A nanobody against a Chloroflexota transport system ATP-binding protein

The site posed a problem of mixed chemistry: a binder had to cover tryptophans and leucines while accommodating the lysines and acidic side chains around them. This largely helical surface belonged to a transport system ATP-binding protein from a Chloroflexota bacterium, possibly a single domain of it. All structures and binding outcomes described here were computed, not measured.

Target sequence: MENTSTSQTKKTYQIRLKGRIDPKWEGWFEGFTITPGSQGETLLVGAMVDQSALHGLLLKISNLGIPIISINPVETDSPETTNLAGE

Starting nanobody: EVQLVESGGGLVQAGGSLRLFCAASGFTVSDNDIAWLRQAPGKRREWVALIVSDGDTGYADSVKDRFTISRDNAKNTVSLQMNSLKPEDTAIYFCARKEGPYGILWGQGTQVTVSS

Computed backbone of the complex, before any changes:
Amino acid sequence: MENTSTSQTKKTYQIRLKGRIDPKWEGWFEGFTITPGSQGETLLVGAMVDQSALHGLLLKISNLGIPIISINPVETDSPETTNLAGE
Amino acid sequence: EVQLVESGGGLVQAGGSLRLFCAASGFTVSDNDIAWLRQAPGKRREWVALIVSDGDTGYADSVKDRFTISRDNAKNTVSLQMNSLKPEDTAIYFCARKEGPYGILWGQGTQVTVSS
Repeated sequence: MENTSTSQTKKTYQIRLKGRIDPKWEGWFEGFTITPGSQGETLLVGAMVDQSALHGLLLKISNLGIPIISINPVETDSPETTNLAGE
Repeated sequence: EVQLVESGGGLVQAGGSLRLFCAASGFTVSDNDIAWLRQAPGKRREWVALIVSDGDTGYADSVKDRFTISRDNAKNTVSLQMNSLKPEDTAIYFCARKEGPYGILWGQGTQVTVSS
């Protein structure tokens, strides 16, 4: 009998993509917002209900040929304790 | 039943022009966002042009001012007019429509080869 992860909590992810992507593509990434990142990058920010949904989105990005720089969960609010570089 | 079929690819000299067509079956192009993407040998697939259901368009910087995406609602097609072609434009060109939250409906692609 195991209660591990039986109630899934939605997680917000920031997906950093190489290059600028026309904001008109936002409709292709349902539930995610396109914003400009630093250094000519693009940020997709949104919530996923489970790991399968995340994998589906990552596959879609890959199939569109958009290089993924990083995928990070984000806090709903001030993440000062998680912003620190280091170990 | 639902599908996209590309046509119009071929061999063309640098500086030339070519027009690609994307025919839709099982859905209406004017109700959908339709994109053109391309993949050159050994490279990642890259987006080229997008036409949104309301008729607005967008282009990758590498093709802006040379390529024009348009649609013909009567024929249920989307086309890509490619002018001032360069050898770097050599690729298989695909049209695509989003399919649900995470999927993409692809055509089979059409080869464009630009000789120098």

Residues were numbered sequentially along each chain, not by an antibody scheme. In the starting model, the binder's CDR1 and CDR2 loops lay against target Lys24, Trp25 and Trp28, while CDR3 reached from Trp28 and Glu30 to the helix carrying Lys60. Framework residues met target Asp22, Trp25, Asn63, Leu64 and Pro67. Every swap was made in the binder and compared with the working design, the best sequence up to that point.

Step 1. After aspartate 33 to valine (CDR1) and isoleucine 104 to tryptophan (CDR3), the binder was predicted to bind far more loosely. Both original residues had rested against target Trp28, with Ile104 also touching Lys60 and Leu64. The variant could not be placed reliably. The bulky indole may have crowded this patch, but its effect could not be separated from that of removing the aspartate.

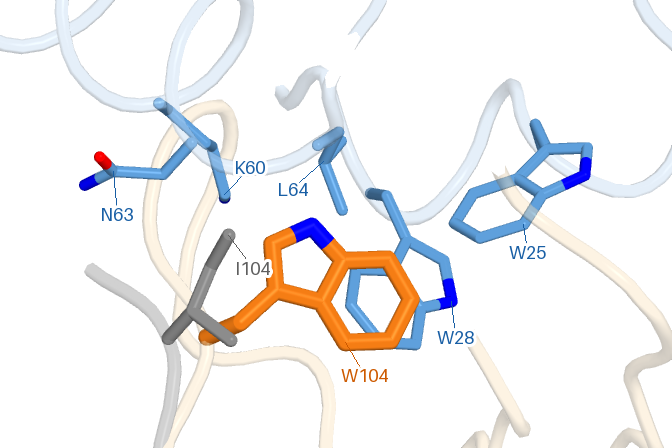
Isoleucine 104 to tryptophan, overlaid on the earlier pose near target Trp28, Lys60 and Leu64, with the old side chain gray, the new one orange and target residues blue. Throughout, dashed lines are the polar contacts of just the one model drawn; the text goes by what most predictions agree on, which may be fewer bonds.

Step 2. Next to the working design, the threonine 28 to alanine variant was predicted to bind about equally well. Neither side chain at this CDR1 position made lasting contact with the target, which probably explained the indifference. The swap was not kept.

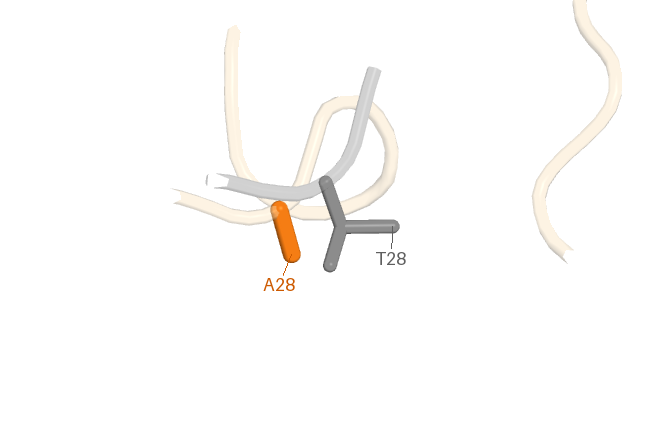
Threonine 28 to alanine, with no target residue near enough to be drawn.

Step 3. The sequence containing asparagine 32 to tyrosine (CDR1) and valine 52 to leucine (CDR2) bound more tightly in the prediction, and became the working design. Position 32 had no stable target contact before or after. Leu52, like the valine, lay against target Lys24, and its longer side chain may have covered the lysine's hydrocarbon stem better. Neither swap could be credited alone.

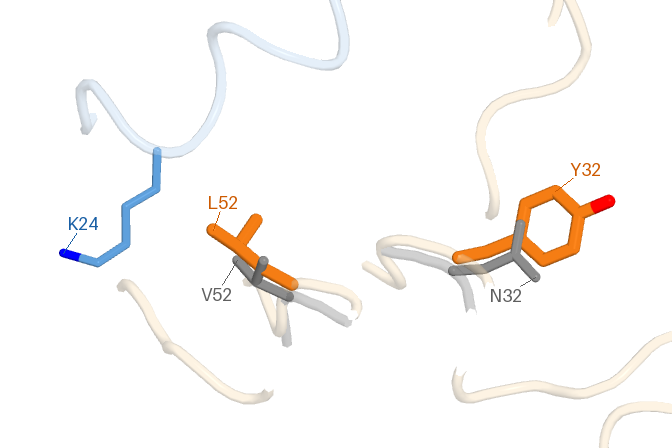
Valine 52 to leucine and asparagine 32 to tyrosine, with target Lys24.

Step 4. With glycine 58 to alanine included, the binder was expected to outbind the working design, and the swap was carried forward. The CDR2 glycine had only grazed target Asp22 and Lys24, whereas alanine settled against both. The backbone of binder Thr57 also gained a hydrogen bond to Lys24. The added methyl group probably filled a small gap and steadied this stretch of backbone.

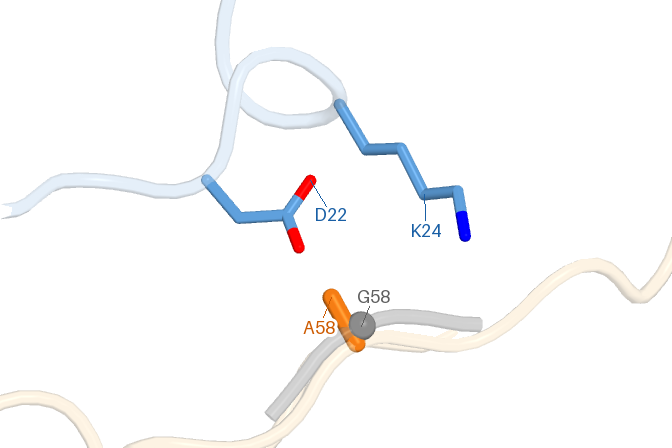
Glycine 58 to alanine, with target Asp22 and Lys24.

Step 5. The computed outcome for aspartate 33 to asparagine with lysine 98 to tyrosine (CDR3) was a large loss, and no dependable complex emerged. Asp33 had by now been hydrogen-bonded to target Trp28. Lys98 had touched the same ring, hydrogen-bonded to the Gly27 backbone and formed a salt bridge with Glu30. Either the weaker acceptor at 33 or the rigid ring at 98 could have disturbed this polar arrangement.

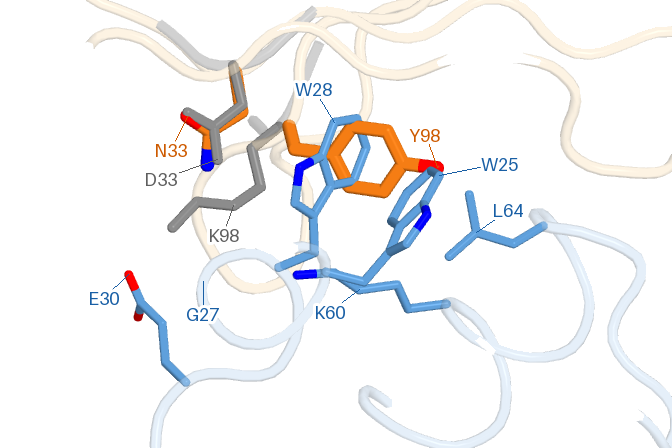
Lysine 98 to tyrosine and aspartate 33 to asparagine, overlaid on the earlier pose near target Gly27, Trp28 and Glu30.

Step 6. After lysine 98 to tyrosine and tyrosine 102 to asparagine, both in CDR3, predicted binding was much looser, with no trustworthy pose. Tyr102 had covered target Ala53 and Gly56, whose minimal side chains left a flat helical surface suited to a ring. Asparagine would have covered less of it, although the tyrosine at 98, shared with the previous step, was equally suspect.

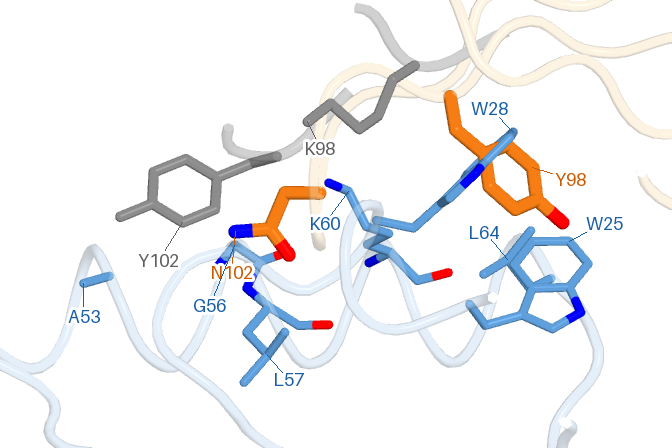
Lysine 98 to tyrosine and tyrosine 102 to asparagine, overlaid on the earlier pose near target Trp28, Ala53, Gly56 and Lys60.

Step 7. Next to the working design, the variant with alanine 58 to tryptophan and tyrosine 102 to phenylalanine was predicted to bind worse. Trp58 hydrogen-bonded to target Asp22 and touched Trp25 in place of Lys24, while Phe102 kept Ala53 and traded Gly56 for Leu57. Binder Trp47 gained contacts with target Ile21 and Leu64. However, binder Leu52 and Asp56 left Lys24, and Asp33 lost its hydrogen bond to Trp28. The large indole may have shifted the binder, though the phenylalanine was not tested separately.

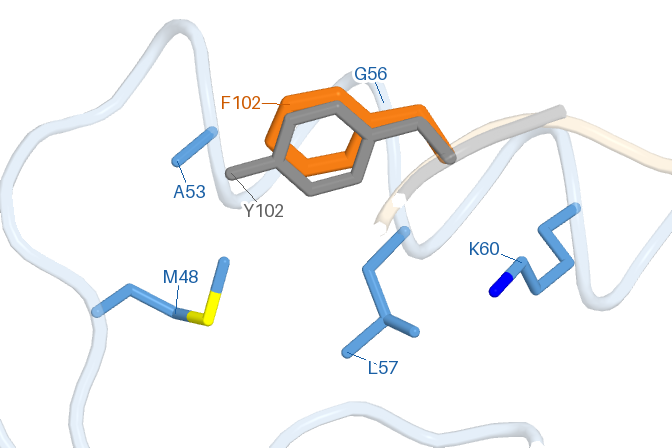
Tyrosine 102 to phenylalanine, with target Ala53, Gly56 and Leu57.

Step 8. The sequence containing leucine 52 to tyrosine and glycine 103 to glutamine (CDR3) bound far more loosely in the prediction, and its placement was uncertain. Leu52 had leaned on target Lys24, and Gly103 had brushed Lys60. Both swaps added bulk beside a lysine, and replacing glycine may also have restricted the backbone angles available to CDR3.

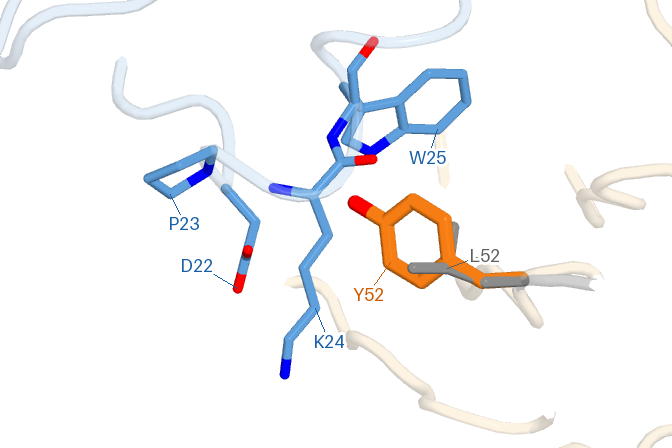
Leucine 52 to tyrosine, overlaid on the earlier pose near target Asp22, Lys24 and Trp25.

Step 9. With glycine 100 to proline and proline 101 to leucine included in CDR3, the binder was expected to track the working design closely. Position 100 went from skimming target Lys60 to skimming Glu30. Leu101 kept the backbone hydrogen bond to Lys60 and added one to Glu30. Binder Glu99 also bonded to Lys60 through its backbone, and Tyr102 reached target Met48 and Leu57, but the Lys98 salt bridge disappeared. The changes apparently balanced, and neither swap was kept.

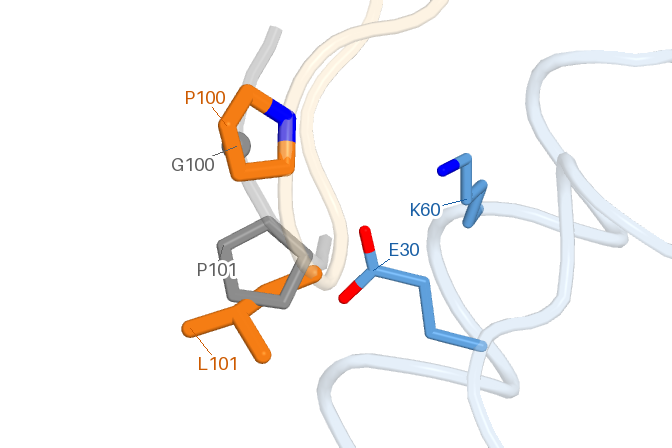
Proline 101 to leucine and glycine 100 to proline, with target Glu30 and Lys60.

Step 10. The computed outcome for isoleucine 104 to aspartate was a large loss. Ile104 had nestled among target Trp28, Leu64 and Lys60, and the variant found no convincing pose. Although the lysine offered a possible charge partner, a carboxylate would be costly to strip of water in such greasy surroundings. This isolated swap suggested that the position needed a nonpolar side chain.

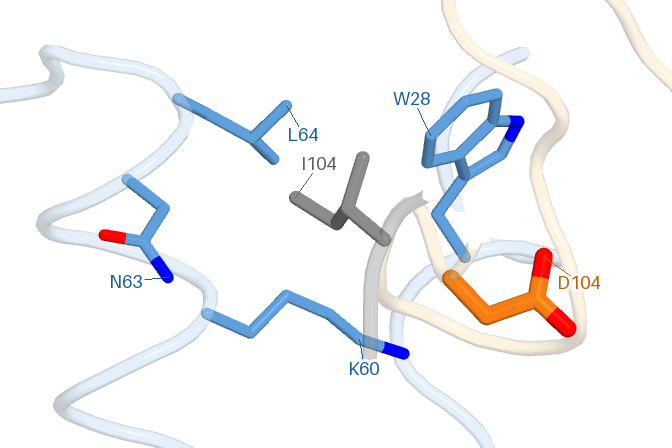
Isoleucine 104 to aspartate, overlaid on the earlier pose near target Trp28, Lys60 and Leu64.

Step 11. After threonine 57 to glutamate in CDR2, the binder was predicted to bind much as before. Both residues hydrogen-bonded to target Lys24 through the backbone, so the side chain probably mattered little. The added charge formed no salt bridge, and threonine was retained.

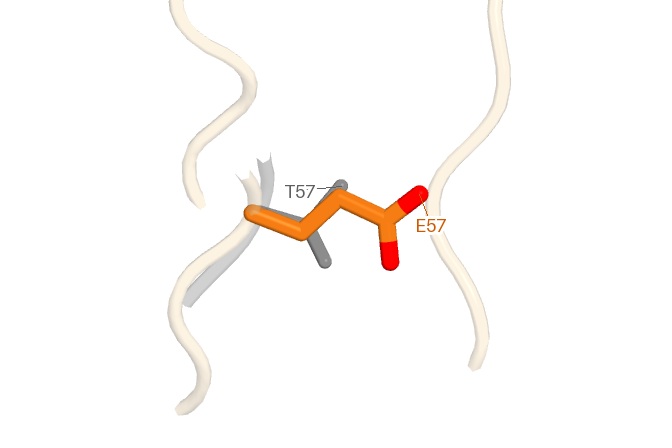
Threonine 57 to glutamate, with no target residue close enough to be drawn.

Step 12. Next to the working design, the variant with alanine 35 to leucine (CDR1) and leucine 52 to glutamate was predicted to bind far worse, without a reliable pose. Ala35 had sat against both target Trp25 and Trp28, where leucine may not have fitted. Glutamate might have paired with Lys24, but it also replaced nonpolar cover for that lysine's stem. Either swap could have been responsible.

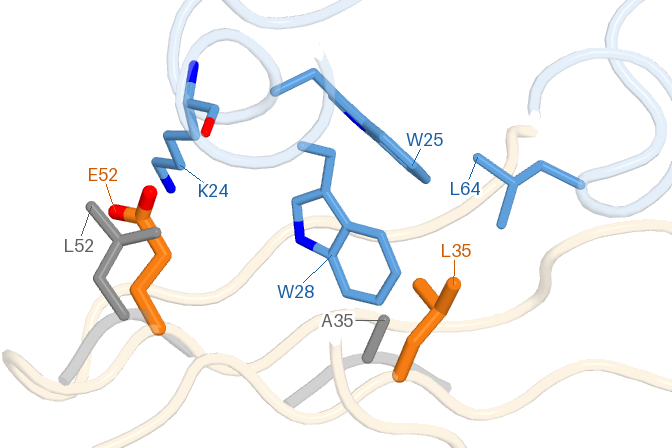
Alanine 35 to leucine and leucine 52 to glutamate, with target Lys24, Trp25 and Trp28.

Step 13. The sequence containing proline 101 to aspartate bound with essentially unchanged tightness in the prediction, and was not adopted. The backbone hydrogen bond to target Lys60 persisted, and binder Lys98 gained contact with Gly27. Proline, leucine and aspartate had all supported the bond to Lys60, suggesting that position 101 acted mainly through its backbone.

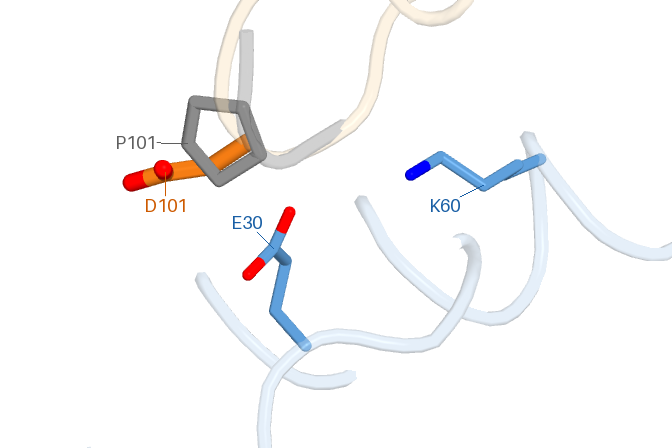
Proline 101 to aspartate, with target Glu30 and Lys60.

Step 14. With lysine 98 to asparagine and glycine 100 to aspartate included, the binder was expected to outbind the working design, and both swaps were carried forward. Asn98 kept the contacts with the target Gly27 backbone and Trp28, but exchanged the Glu30 salt bridge for a hydrogen bond to Lys60. Binder Gly103 gained a backbone hydrogen bond to Lys60, and Tyr102 extended onto target Met48 and Leu57. Removing a positive charge near Lys60 may have let the loop settle closer. Asp100, in place of a glycine that had grazed Lys60, sat near the like-charged Glu30, so its contacts did not explain the gain.

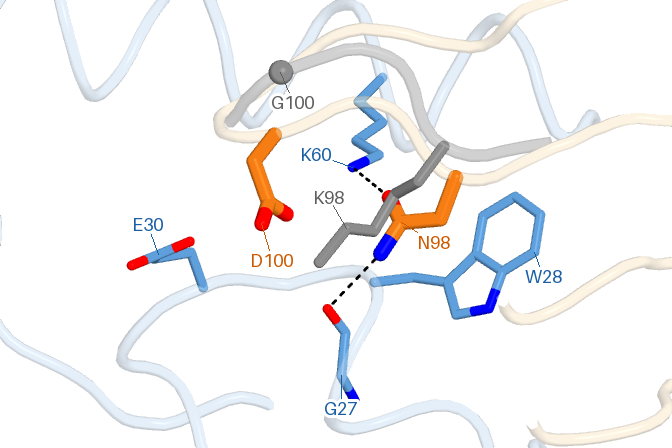
Lysine 98 to asparagine and glycine 100 to aspartate, with target Gly27, Trp28, Glu30 and Lys60.

Step 15. The computed outcome for leucine 52 to arginine with asparagine 98 to arginine was a loss. Arg52 still touched target Lys24, and Arg98 held Gly27 and Trp28 but lacked the hydrogen bond to Lys60. Binder Tyr102 slipped off Met48, while Trp47 gained a hydrogen bond to the target Arg20 backbone. Each arginine brought positive charge near a target lysine, a plausible source of repulsion.

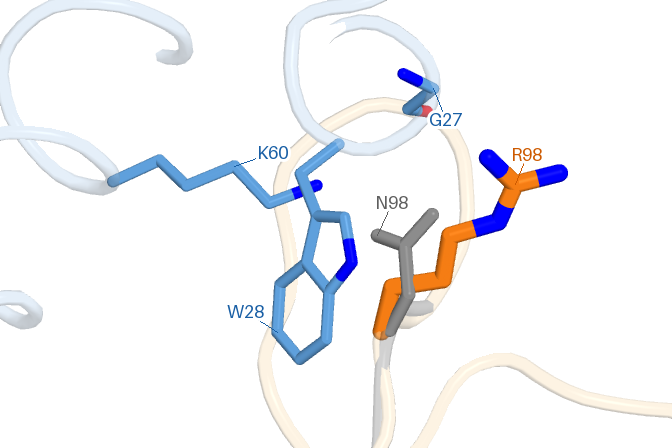
Asparagine 98 to arginine, with target Gly27, Trp28 and Lys60.

Step 16. After alanine 35 to serine and glycine 103 to isoleucine, predicted binding was far looser, and the binder had no well-defined position. Serine put a hydroxyl where a methyl group had met target Trp25 and Trp28. The branched isoleucine may have distorted the backbone through which Gly103 had bonded to Lys60. The two effects were not separated.

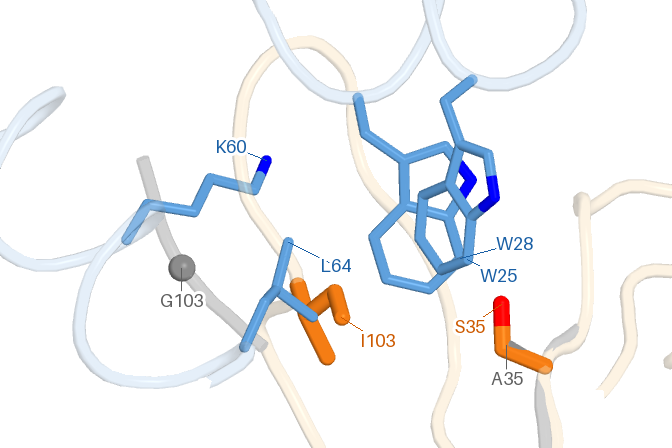
Alanine 35 to serine and glycine 103 to isoleucine, overlaid on the earlier pose near target Trp25, Trp28 and Lys60.

Step 17. Next to the working design, the variant with leucine 50 to tryptophan (CDR2) and glycine 103 to serine was predicted to bind far worse. Leu50 had spanned target Lys24, Trp25 and Trp28, but Trp50 missed Trp28. Ser103 lost the backbone hydrogen bond and only brushed Lys60. Binder Trp47 and Ala58 also parted from Asp22, and Thr57 lost its bond to Lys24. Added bulk may have loosened both ends of the interface.

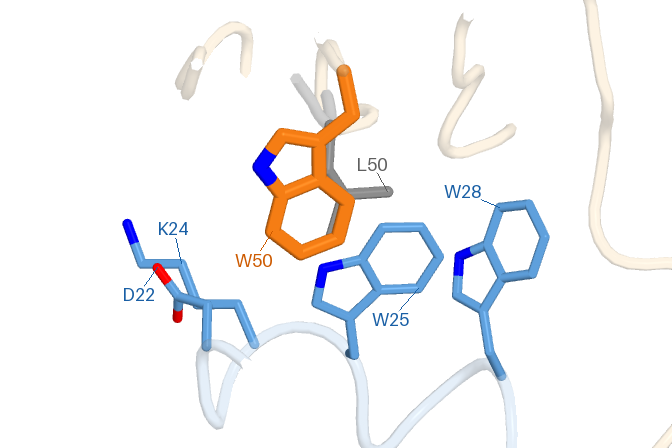
Leucine 50 to tryptophan, with target Asp22, Lys24, Trp25 and Trp28.

Step 18. The sequence containing asparagine 98 to tyrosine and tyrosine 102 to isoleucine bound far more loosely in the prediction, with no credible pose. Asn98 had linked target Gly27, Trp28 and Lys60, while Tyr102 had spread over Met48, Ala53, Gly56 and Leu57. A ring may have been too large at 98, and isoleucine too compact at 102. Every variant with Tyr98 fared badly, but each carried a second swap.

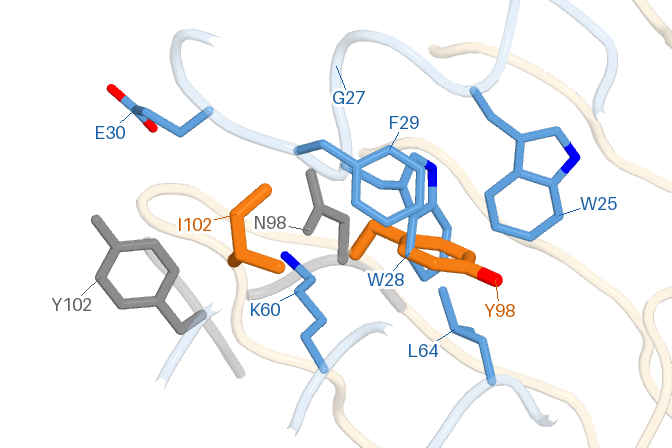
Tyrosine 102 to isoleucine and asparagine 98 to tyrosine, overlaid on the earlier pose near target Gly27, Trp28, Leu57 and Lys60.

The best design overall came from step 14 and carried Tyr32, Leu52, Ala58, Asn98 and Asp100. It was predicted to bind far better than the starting nanobody, with a confidently modelled interface.

Final nanobody: EVQLVESGGGLVQAGGSLRLFCAASGFTVSDYDIAWLRQAPGKRREWVALILSDGDTAYADSVKDRFTISRDNAKNTVSLQMNSLKPEDTAIYFCARNEDPYGILWGQGTQVTVSS

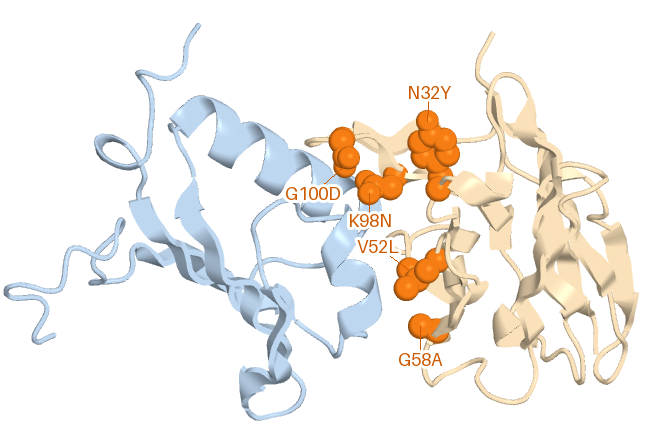
The final complex, with the target pale blue, the binder pale orange and side chains that differ from the start as orange spheres.

The predictions favored compact nonpolar side chains over the target's tryptophans: binder Ala35 and Leu50 against Trp25 and Trp28, and Ile104 among Trp28, Lys60 and Leu64, with Asp33 hydrogen-bonding to Trp28. Around target Lys24 they favored Leu52, a salt bridge from Asp56 and the small Ala58, the only beneficial swap tested alone. Near Lys60 they favored a short, neutral, polar residue at 98, glycine at 103 and a tyrosine at 102 lying across the neighboring helix. Binder framework residues Leu37, Arg44, Arg45, Trp47 and Trp106 completed the interface but were never varied, while positions 28, 57 and 101 tolerated the swaps tried.

The clearest thing to avoid was an acidic side chain at 104. On the weaker evidence of paired swaps, the predictions also disfavored tryptophan at 50, 58 or 104, tyrosine at 52 or 98, arginines near the target's lysines, and replacement of Asp33, Ala35, Tyr102 or Gly103. Overall, they favored a close fit and hydrogen bonds to Lys24 and Lys60 over added bulk.